# Reshaping a nanobody against a RelE/StbE toxin

Our target was a bacterial mRNA interferase of the RelE/StbE family, the toxin of a type II toxin-antitoxin system.

Target sequence: MREVVTISSFKKDYKRLKRSGHYVMEELKNVVEQLANDEPLPEKYCDHALAGNLRNYRECHFKPDWLLVYQLQPNELVLVRTGSHSELF

The site brought together helices, strands and loops, with hydrophobic side chains among charged and polar ones.

Starting nanobody: EVQLVESGGGLVQAGGSLRLSCAASGFTHPSRNMYWYRQAPGKQRVVVASIKVSEPTFYSNSVKGRFTISRDNAKNTVYLQMNSLKPEDTAVYYCARWRFSFDGDRYHWGQGTQVTVSS

The predicted pose of the binder on its target:
Amino acid sequence: MREVVTISSFKKDYKRLKRSGHYVMEELKNVVEQLANDEPLPEKYCDHALAGNLRNYRECHFKPDWLLVYQLQPNELVLVRTGSHSELF
Amino acid sequence: EVQLVESGGGLVQAGGSLRLSCAASGFTHPSRNMYWYRQAPGKQRVVVASIKVSEPTFYSNSVKGRFTISRDNAKNTVYLQMNSLKPEDTAVYYCARWRFSFDGDRYHWGQGTQVTVSS
């Protein structure tokens, strides 16, 4: 099991989405659990590595307007950002 | 208060079977996601199986096809049926409930139950 590390940008994103009330945050928690345990994500999440300068990051999609950006380190799962594509990129 | 108590471990010959139980208390609703982990001596605790509310059941590659996780909501109990046991399955087995949290309390762990598989 990887240690889950949340950075300040992720914490801000998470709180913003939670306060909005438009997102089922339990789905994010379930995906984080799967990633921390090195479980493969279901195909519906379209999990993939980012391209170019961001190739050390991965993203997965809960909804067209809701994604998670994360990084896998040898013993850590780093949660980087969450929100819409336009907010994050 | 959530309490998790594992039982059913013991010594078994290779090729044998055991059924582990995890009795849960302090719940007013069925657990959303429940996990079985194991920890061999000197190793990290690793997931072997999980049973989820809305996602498929997971098995690690090392136990897939041999172990089966199940739950009985009426008894508030999660089971791990372990078949075709191998010496490599020797470990302390823990059940857990996970909740993601910023303050670090992400798992409730049981005390563990020892499984020893002799060759």

All the structures and binding outcomes here were computed, not measured. Each step made swaps in the parent, the best binder so far. Residues are numbered sequentially along each chain, not by an antibody scheme.

## Step 1

We began with p.Lys52Tyr, p.Phe58Leu and p.Phe102Glu, and predicted binding was about the same. In CDR2, Tyr52 traded a salt bridge with target Glu39 for a hydrogen bond, while Leu58 still touched that glutamate. In CDR3, Phe102 had rested against target Thr6, Phe10, Lys11 and Tyr14; glutamate kept only Tyr14. New contacts from Tyr52 to target Asn30 and Gln34 may have compensated. The starting design remained the parent.

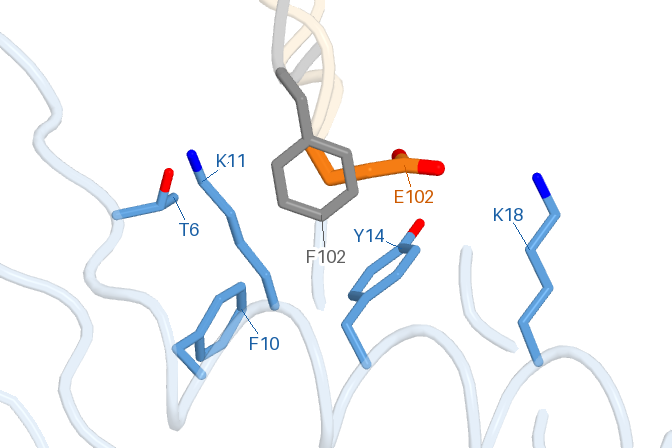
Here is p.Phe102Glu, old side chain gray and new orange, with target Thr6, Phe10, Lys11 and Tyr14 in blue. In every panel, a dashed line is a polar contact in that particular model; some don't hold up in repeat predictions, and the text doesn't count them.

## Step 2

For p.Glu55Gly, p.Phe58Leu and p.Phe102Val, the computed verdict was improved binding. Neither new CDR2 residue held a lasting contact, while the compact Val102 lay against target Lys11 and Tyr14. The pose shifted: binder Phe100 reached target Leu28, and binder Asp103 paired with target Lys15, although hydrogen bonds to target Glu33 and Asn37 were lost. Perhaps CDR3 settled in better. All three swaps went forward.

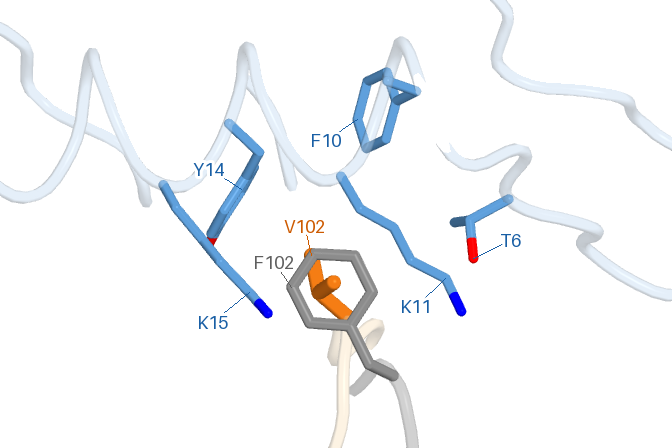
This is p.Phe102Val beside target Lys11, Tyr14 and Lys15.

## Step 3

The binder bearing p.Lys52Tyr and p.Arg99Glu was predicted to engage far less tightly than the parent. It had no reliable pose, leaving only the old contacts to reason from. Binder Lys52 had hydrogen-bonded to the backbone of target Asn37, and Arg99 in CDR3 had formed salt bridges with target Glu26 and Glu33. A glutamate there would plausibly be repelled.

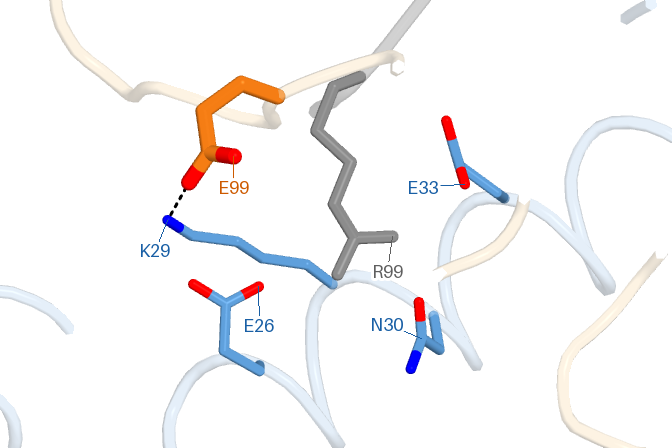
We see p.Arg99Glu with target Glu26, Lys29, Asn30 and Glu33.

## Step 4

Built from the same parent, the p.Lys52Gln, p.Trp98Met and p.Asp103Tyr variant was a far weaker predicted binder. It could not be placed with confidence. Besides changing Lys52, it removed the broad CDR3 tryptophan ring from target Met1, Val4 and Glu33, and the charge that paired with target Lys15. Any of these losses could have mattered.

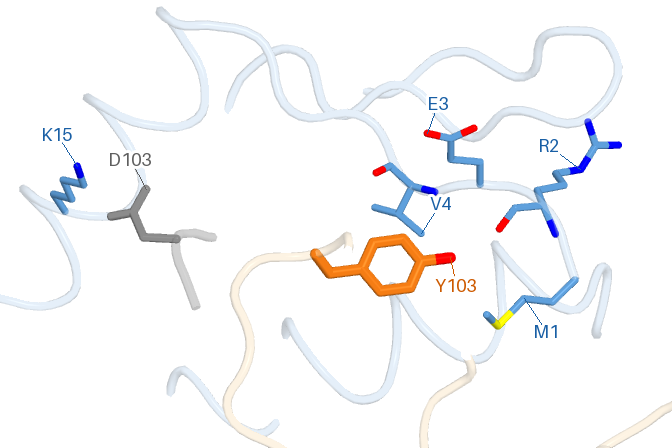
Laid onto the earlier pose, p.Asp103Tyr appears with target Met1, Val4 and Lys15.

## Step 5

With p.Phe100Leu and p.Val102Glu, modelled binding worsened sharply. No dependable pose emerged. Binder Phe100 had occupied a hydrophobic patch including target Val4, Phe10, Leu28, Val32 and Leu79. Leucine offered less surface, while glutamate put a charge where valine had met target Lys11 and Tyr14. We could not separate the effects.

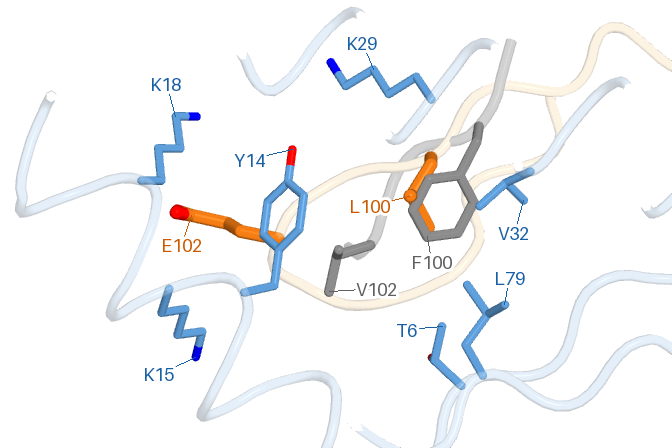
Here are p.Phe100Leu and p.Val102Glu with target Tyr14, Lys15, Val32 and Leu79.

## Step 6

Carrying p.Arg99His and p.Phe100Trp, the binder was expected to hold far less tightly than the parent. Its placement was uncertain. Histidine, shorter and mostly neutral, probably could not maintain arginine's salt bridges to target Glu26 and Glu33, and tryptophan may have crowded the hydrophobic patch.

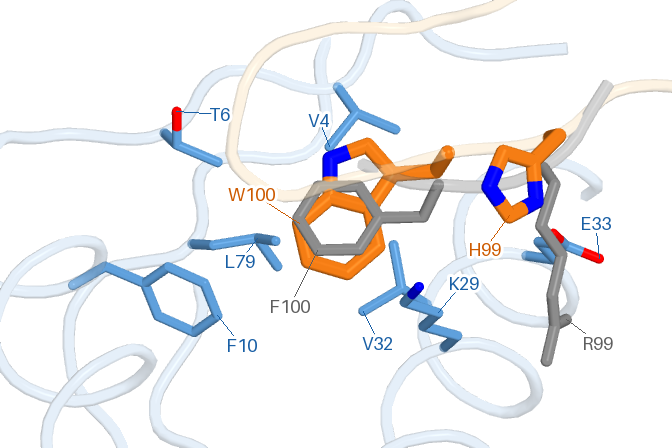
These are p.Phe100Trp and p.Arg99His with target Val4, Phe10, Val32 and Glu33.

## Step 7

The p.Arg32Tyr and p.Lys52Thr variant came out weaker than the parent in the prediction. In CDR1, Tyr32 lost arginine's contact with target Glu33, while the short Thr52 only grazed target Asn37 and Glu39. The pose moved, and binder Asn33 gained a hydrogen bond to target Glu33, but bonds to the target backbone at Glu26 and Val4 disappeared. The long, basic side chains may have helped position the binder.

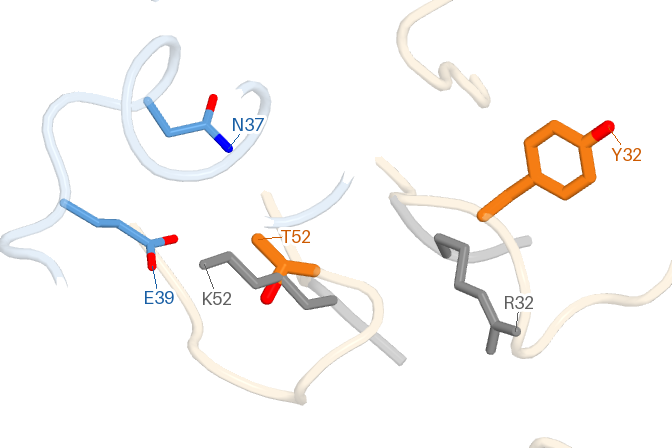
With the old binder laid onto the new pose, p.Arg32Tyr and p.Lys52Thr appear with target Asn37 and Glu39.

## Step 8

The computed verdict on p.Lys52Phe, p.Arg99Glu and p.Phe100Leu was much poorer binding. There was no trustworthy pose to inspect. Phenylalanine could not supply lysine's hydrogen bond to target Asn37, glutamate reversed a charge facing target acids, and leucine shrank a hydrophobic side chain. Their shares of the loss remained unknown.

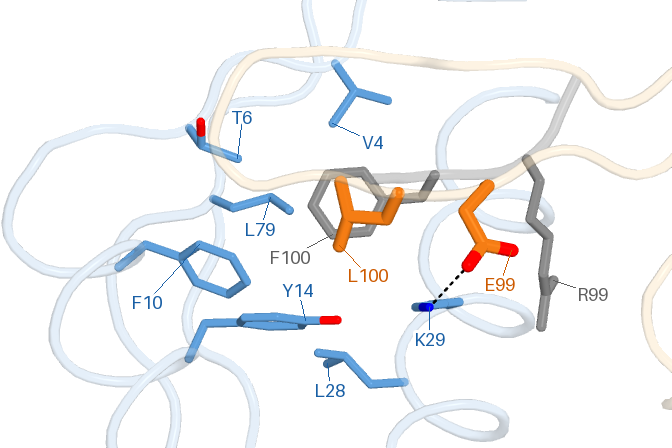
We see p.Phe100Leu and p.Arg99Glu with target Phe10, Tyr14, Leu28 and Lys29.

## Step 9

The binder bearing p.Phe100Leu and p.Asp105Gly was predicted to engage more tightly than the parent. Leu100 covered a smaller area, target Leu28, Lys29 and Val32. But where CDR3's Asp105 had made no stable contact, Gly105 formed a backbone-to-backbone hydrogen bond with target Val4. Glycine's flexibility may have allowed that approach.

The pose shifted too. Binder Asn33 and Tyr35 regained hydrogen bonds to target Glu33, and binder Arg99 let go of target Glu26 and Lys29. Both swaps entered the parent.

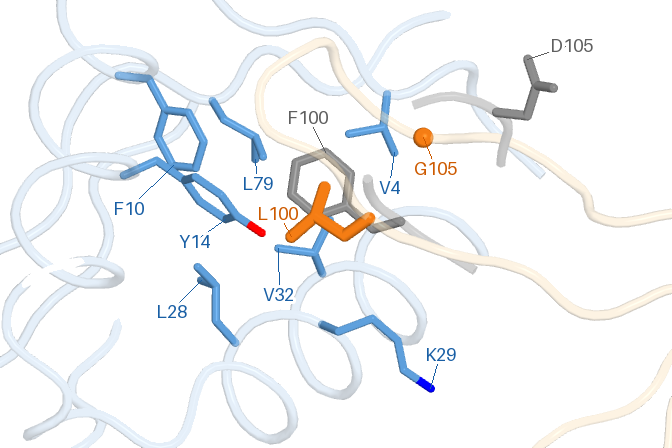
Here are p.Phe100Leu and p.Asp105Gly with target Val4, Leu28, Lys29 and Val32.

## Step 10

From that parent came p.Val102Glu with p.Arg106Val, a far weaker binder by prediction. Glu102 kept the backbone hydrogen bond to target Thr6 and gained a salt bridge with target Lys15, but lost valine's packing against target Lys11. Binder position 106 had no persistent contact either way. Elsewhere, binder Arg32 lost its salt bridge to target Glu26. The new charge pair apparently could not offset the losses.

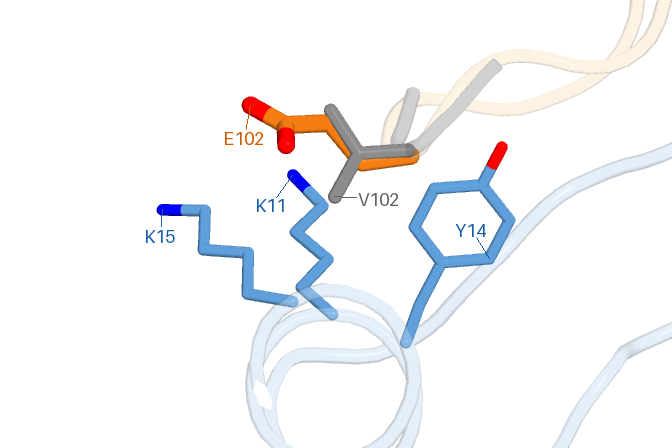
This is p.Val102Glu beside target Lys11, Tyr14 and Lys15.

## Step 11

For p.Lys52Tyr and p.Val102Glu, computed binding fell steeply. No convincing pose was found. Tyrosine removed the charge now paired with target Glu39, and glutamate again replaced a nonpolar contact. Both swaps had been tolerated in step 1, suggesting that their cost depended on the surrounding design.

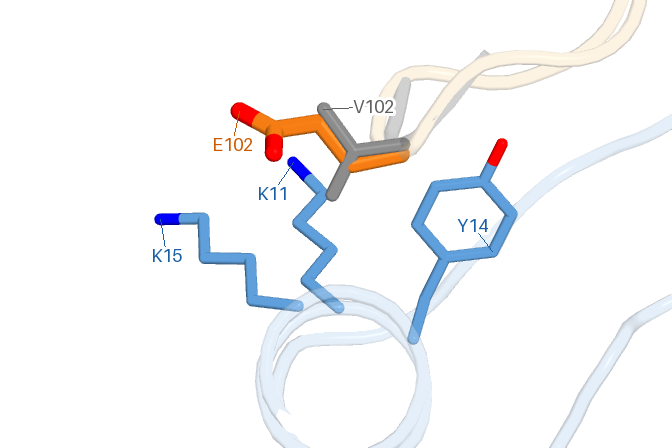
Target Lys11, Tyr14 and Lys15 are drawn with p.Val102Glu.

## Step 12

With p.Val53Ser and p.Arg99Glu, the binder was modelled as holding more tightly than the parent. Neither position touched the target steadily, before or after. Binder Arg32 gained packing against target Lys29, and binder Lys52 lost packing against target Glu39, which hardly explained the gain. Unlike in steps 3 and 8, Arg99 had already left its acidic partners, which may have made reversal tolerable. Both swaps were kept.

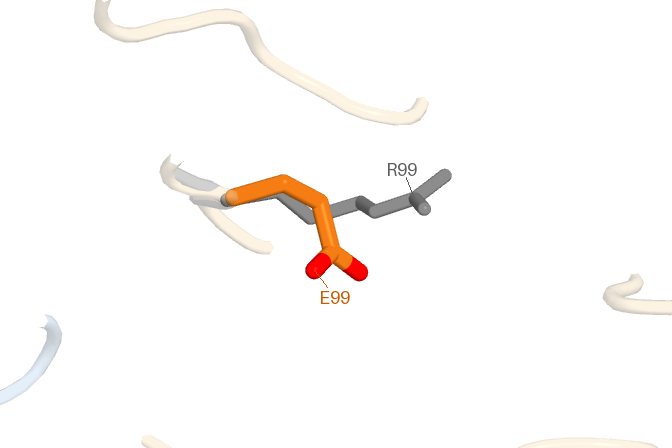
Here is p.Arg99Glu, with no target residue near enough to draw.

## Step 13

The p.Leu100Ile and p.Val102Gln variant was a much weaker predicted binder than its parent. Its pose was unresolved. Isoleucine branches nearer the backbone and may have fitted poorly against target Leu28, Lys29 and Val32. Glutamine brought a longer, polar side chain where valine had nestled against target Lys11, Tyr14 and Lys15.

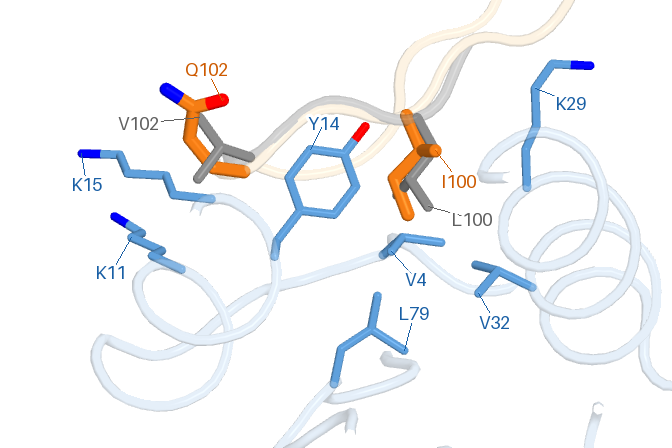
We see p.Leu100Ile and p.Val102Gln with target Lys11, Tyr14, Lys29 and Val32.

## Step 14

The verdict on p.Lys52Tyr and p.Asp103Phe was far worse predicted binding. Tyr52 leaned on target Asn37 instead of pairing with target Glu39. Phe103 merely brushed target Thr6 and Lys11, where aspartate had formed a salt bridge with that lysine. Aromatic rings seemed poor substitutes for complementary charges.

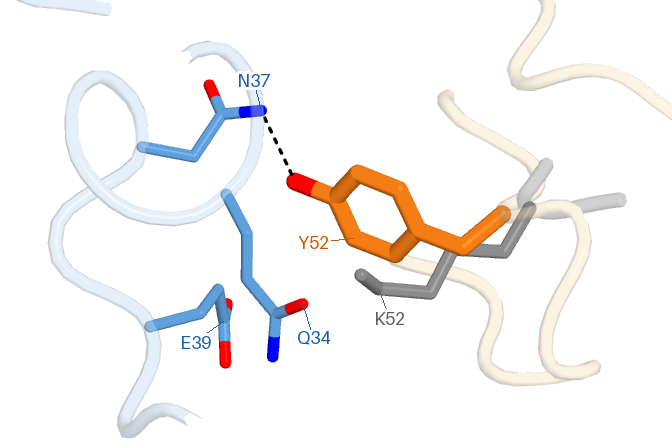
This is p.Lys52Tyr near target Gln34, Asn37 and Glu39.

## Step 15

The binder bearing p.Leu58Arg and p.Ser101Thr was expected to engage more tightly than the parent. Leu58 had lacked a stable contact; arginine hydrogen-bonded to the backbone of target Asn37 and formed a salt bridge with target Glu39. In CDR3, Thr101 only skimmed target Thr6 and Tyr14, as serine had. Arginine seemed the likelier contributor, though it was never tested alone. Both swaps went forward.

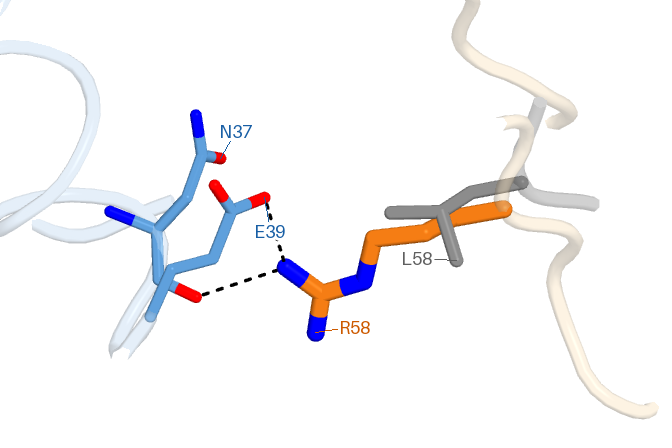
Here is p.Leu58Arg with target Asn37 and Glu39.

## Step 16

Built from that parent, the p.Leu100Trp, p.Thr101Met and p.Tyr107Val variant was predicted to be far weaker. It could not be reliably positioned. Tryptophan may again have overfilled the hydrophobic patch, methionine lengthened a side chain with little contact, and valine removed the CDR3 ring that had rested on target Met1. The parent stood.

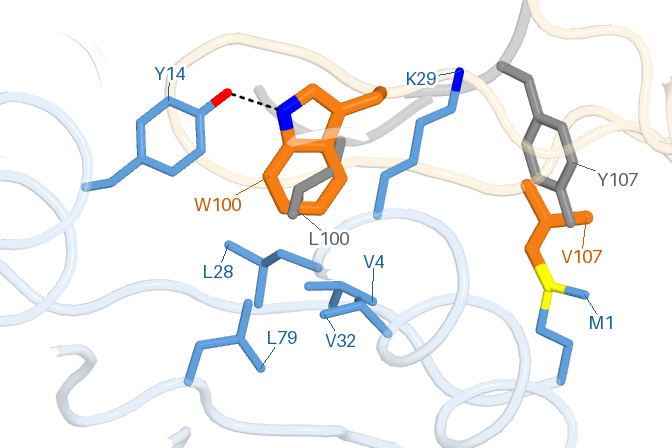
These are p.Leu100Trp and p.Tyr107Val with target Met1, Tyr14, Leu28 and Val32.

## What this target wants from a binder

The best design came from step 15, with a confidently modelled interface and far better predicted binding than the start. It carried p.Val53Ser, p.Glu55Gly, p.Phe58Arg, p.Arg99Glu, p.Phe100Leu, p.Ser101Thr, p.Phe102Val and p.Asp105Gly.

Final nanobody: EVQLVESGGGLVQAGGSLRLSCAASGFTHPSRNMYWYRQAPGKQRVVVASIKSSGPTRYSNSVKGRFTISRDNAKNTVYLQMNSLKPEDTAVYYCARWELTVDGGRYHWGQGTQVTVSS

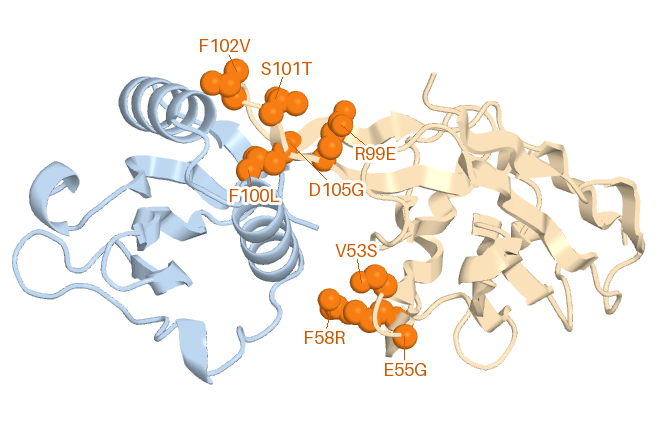
The whole final complex shows the target in pale blue and the binder in pale orange, with side chains changed from the start as orange spheres.

Because swaps always came in groups, our lessons are inferences. The predictions favored a nonpolar CDR3 core: Trp98 over target Met1 and Val4, Leu100 against target Leu28 and Val32, and a small Val102 beside target Tyr14. Binder Tyr107 also covered target Met1, while the backbones of binder Val102 and Gly105 bonded to target Thr6 and Val4, respectively.

Around that core, they favored complementary charges: binder Lys52 and Arg58 for target Glu39, binder Arg32 for target Glu26, and binder Asp103 for target Lys11. Binder Tyr35 supplied hydrogen bonds to target Glu33 and Asn37.

They disfavored binders with tryptophan or isoleucine at 100 or aromatics at 103 and, after step 2, those that lost Lys52 or made position 102 polar. Glutamate at 99 was favored only once that position had left the target's acids, so each swap needed judging in its parent's pose.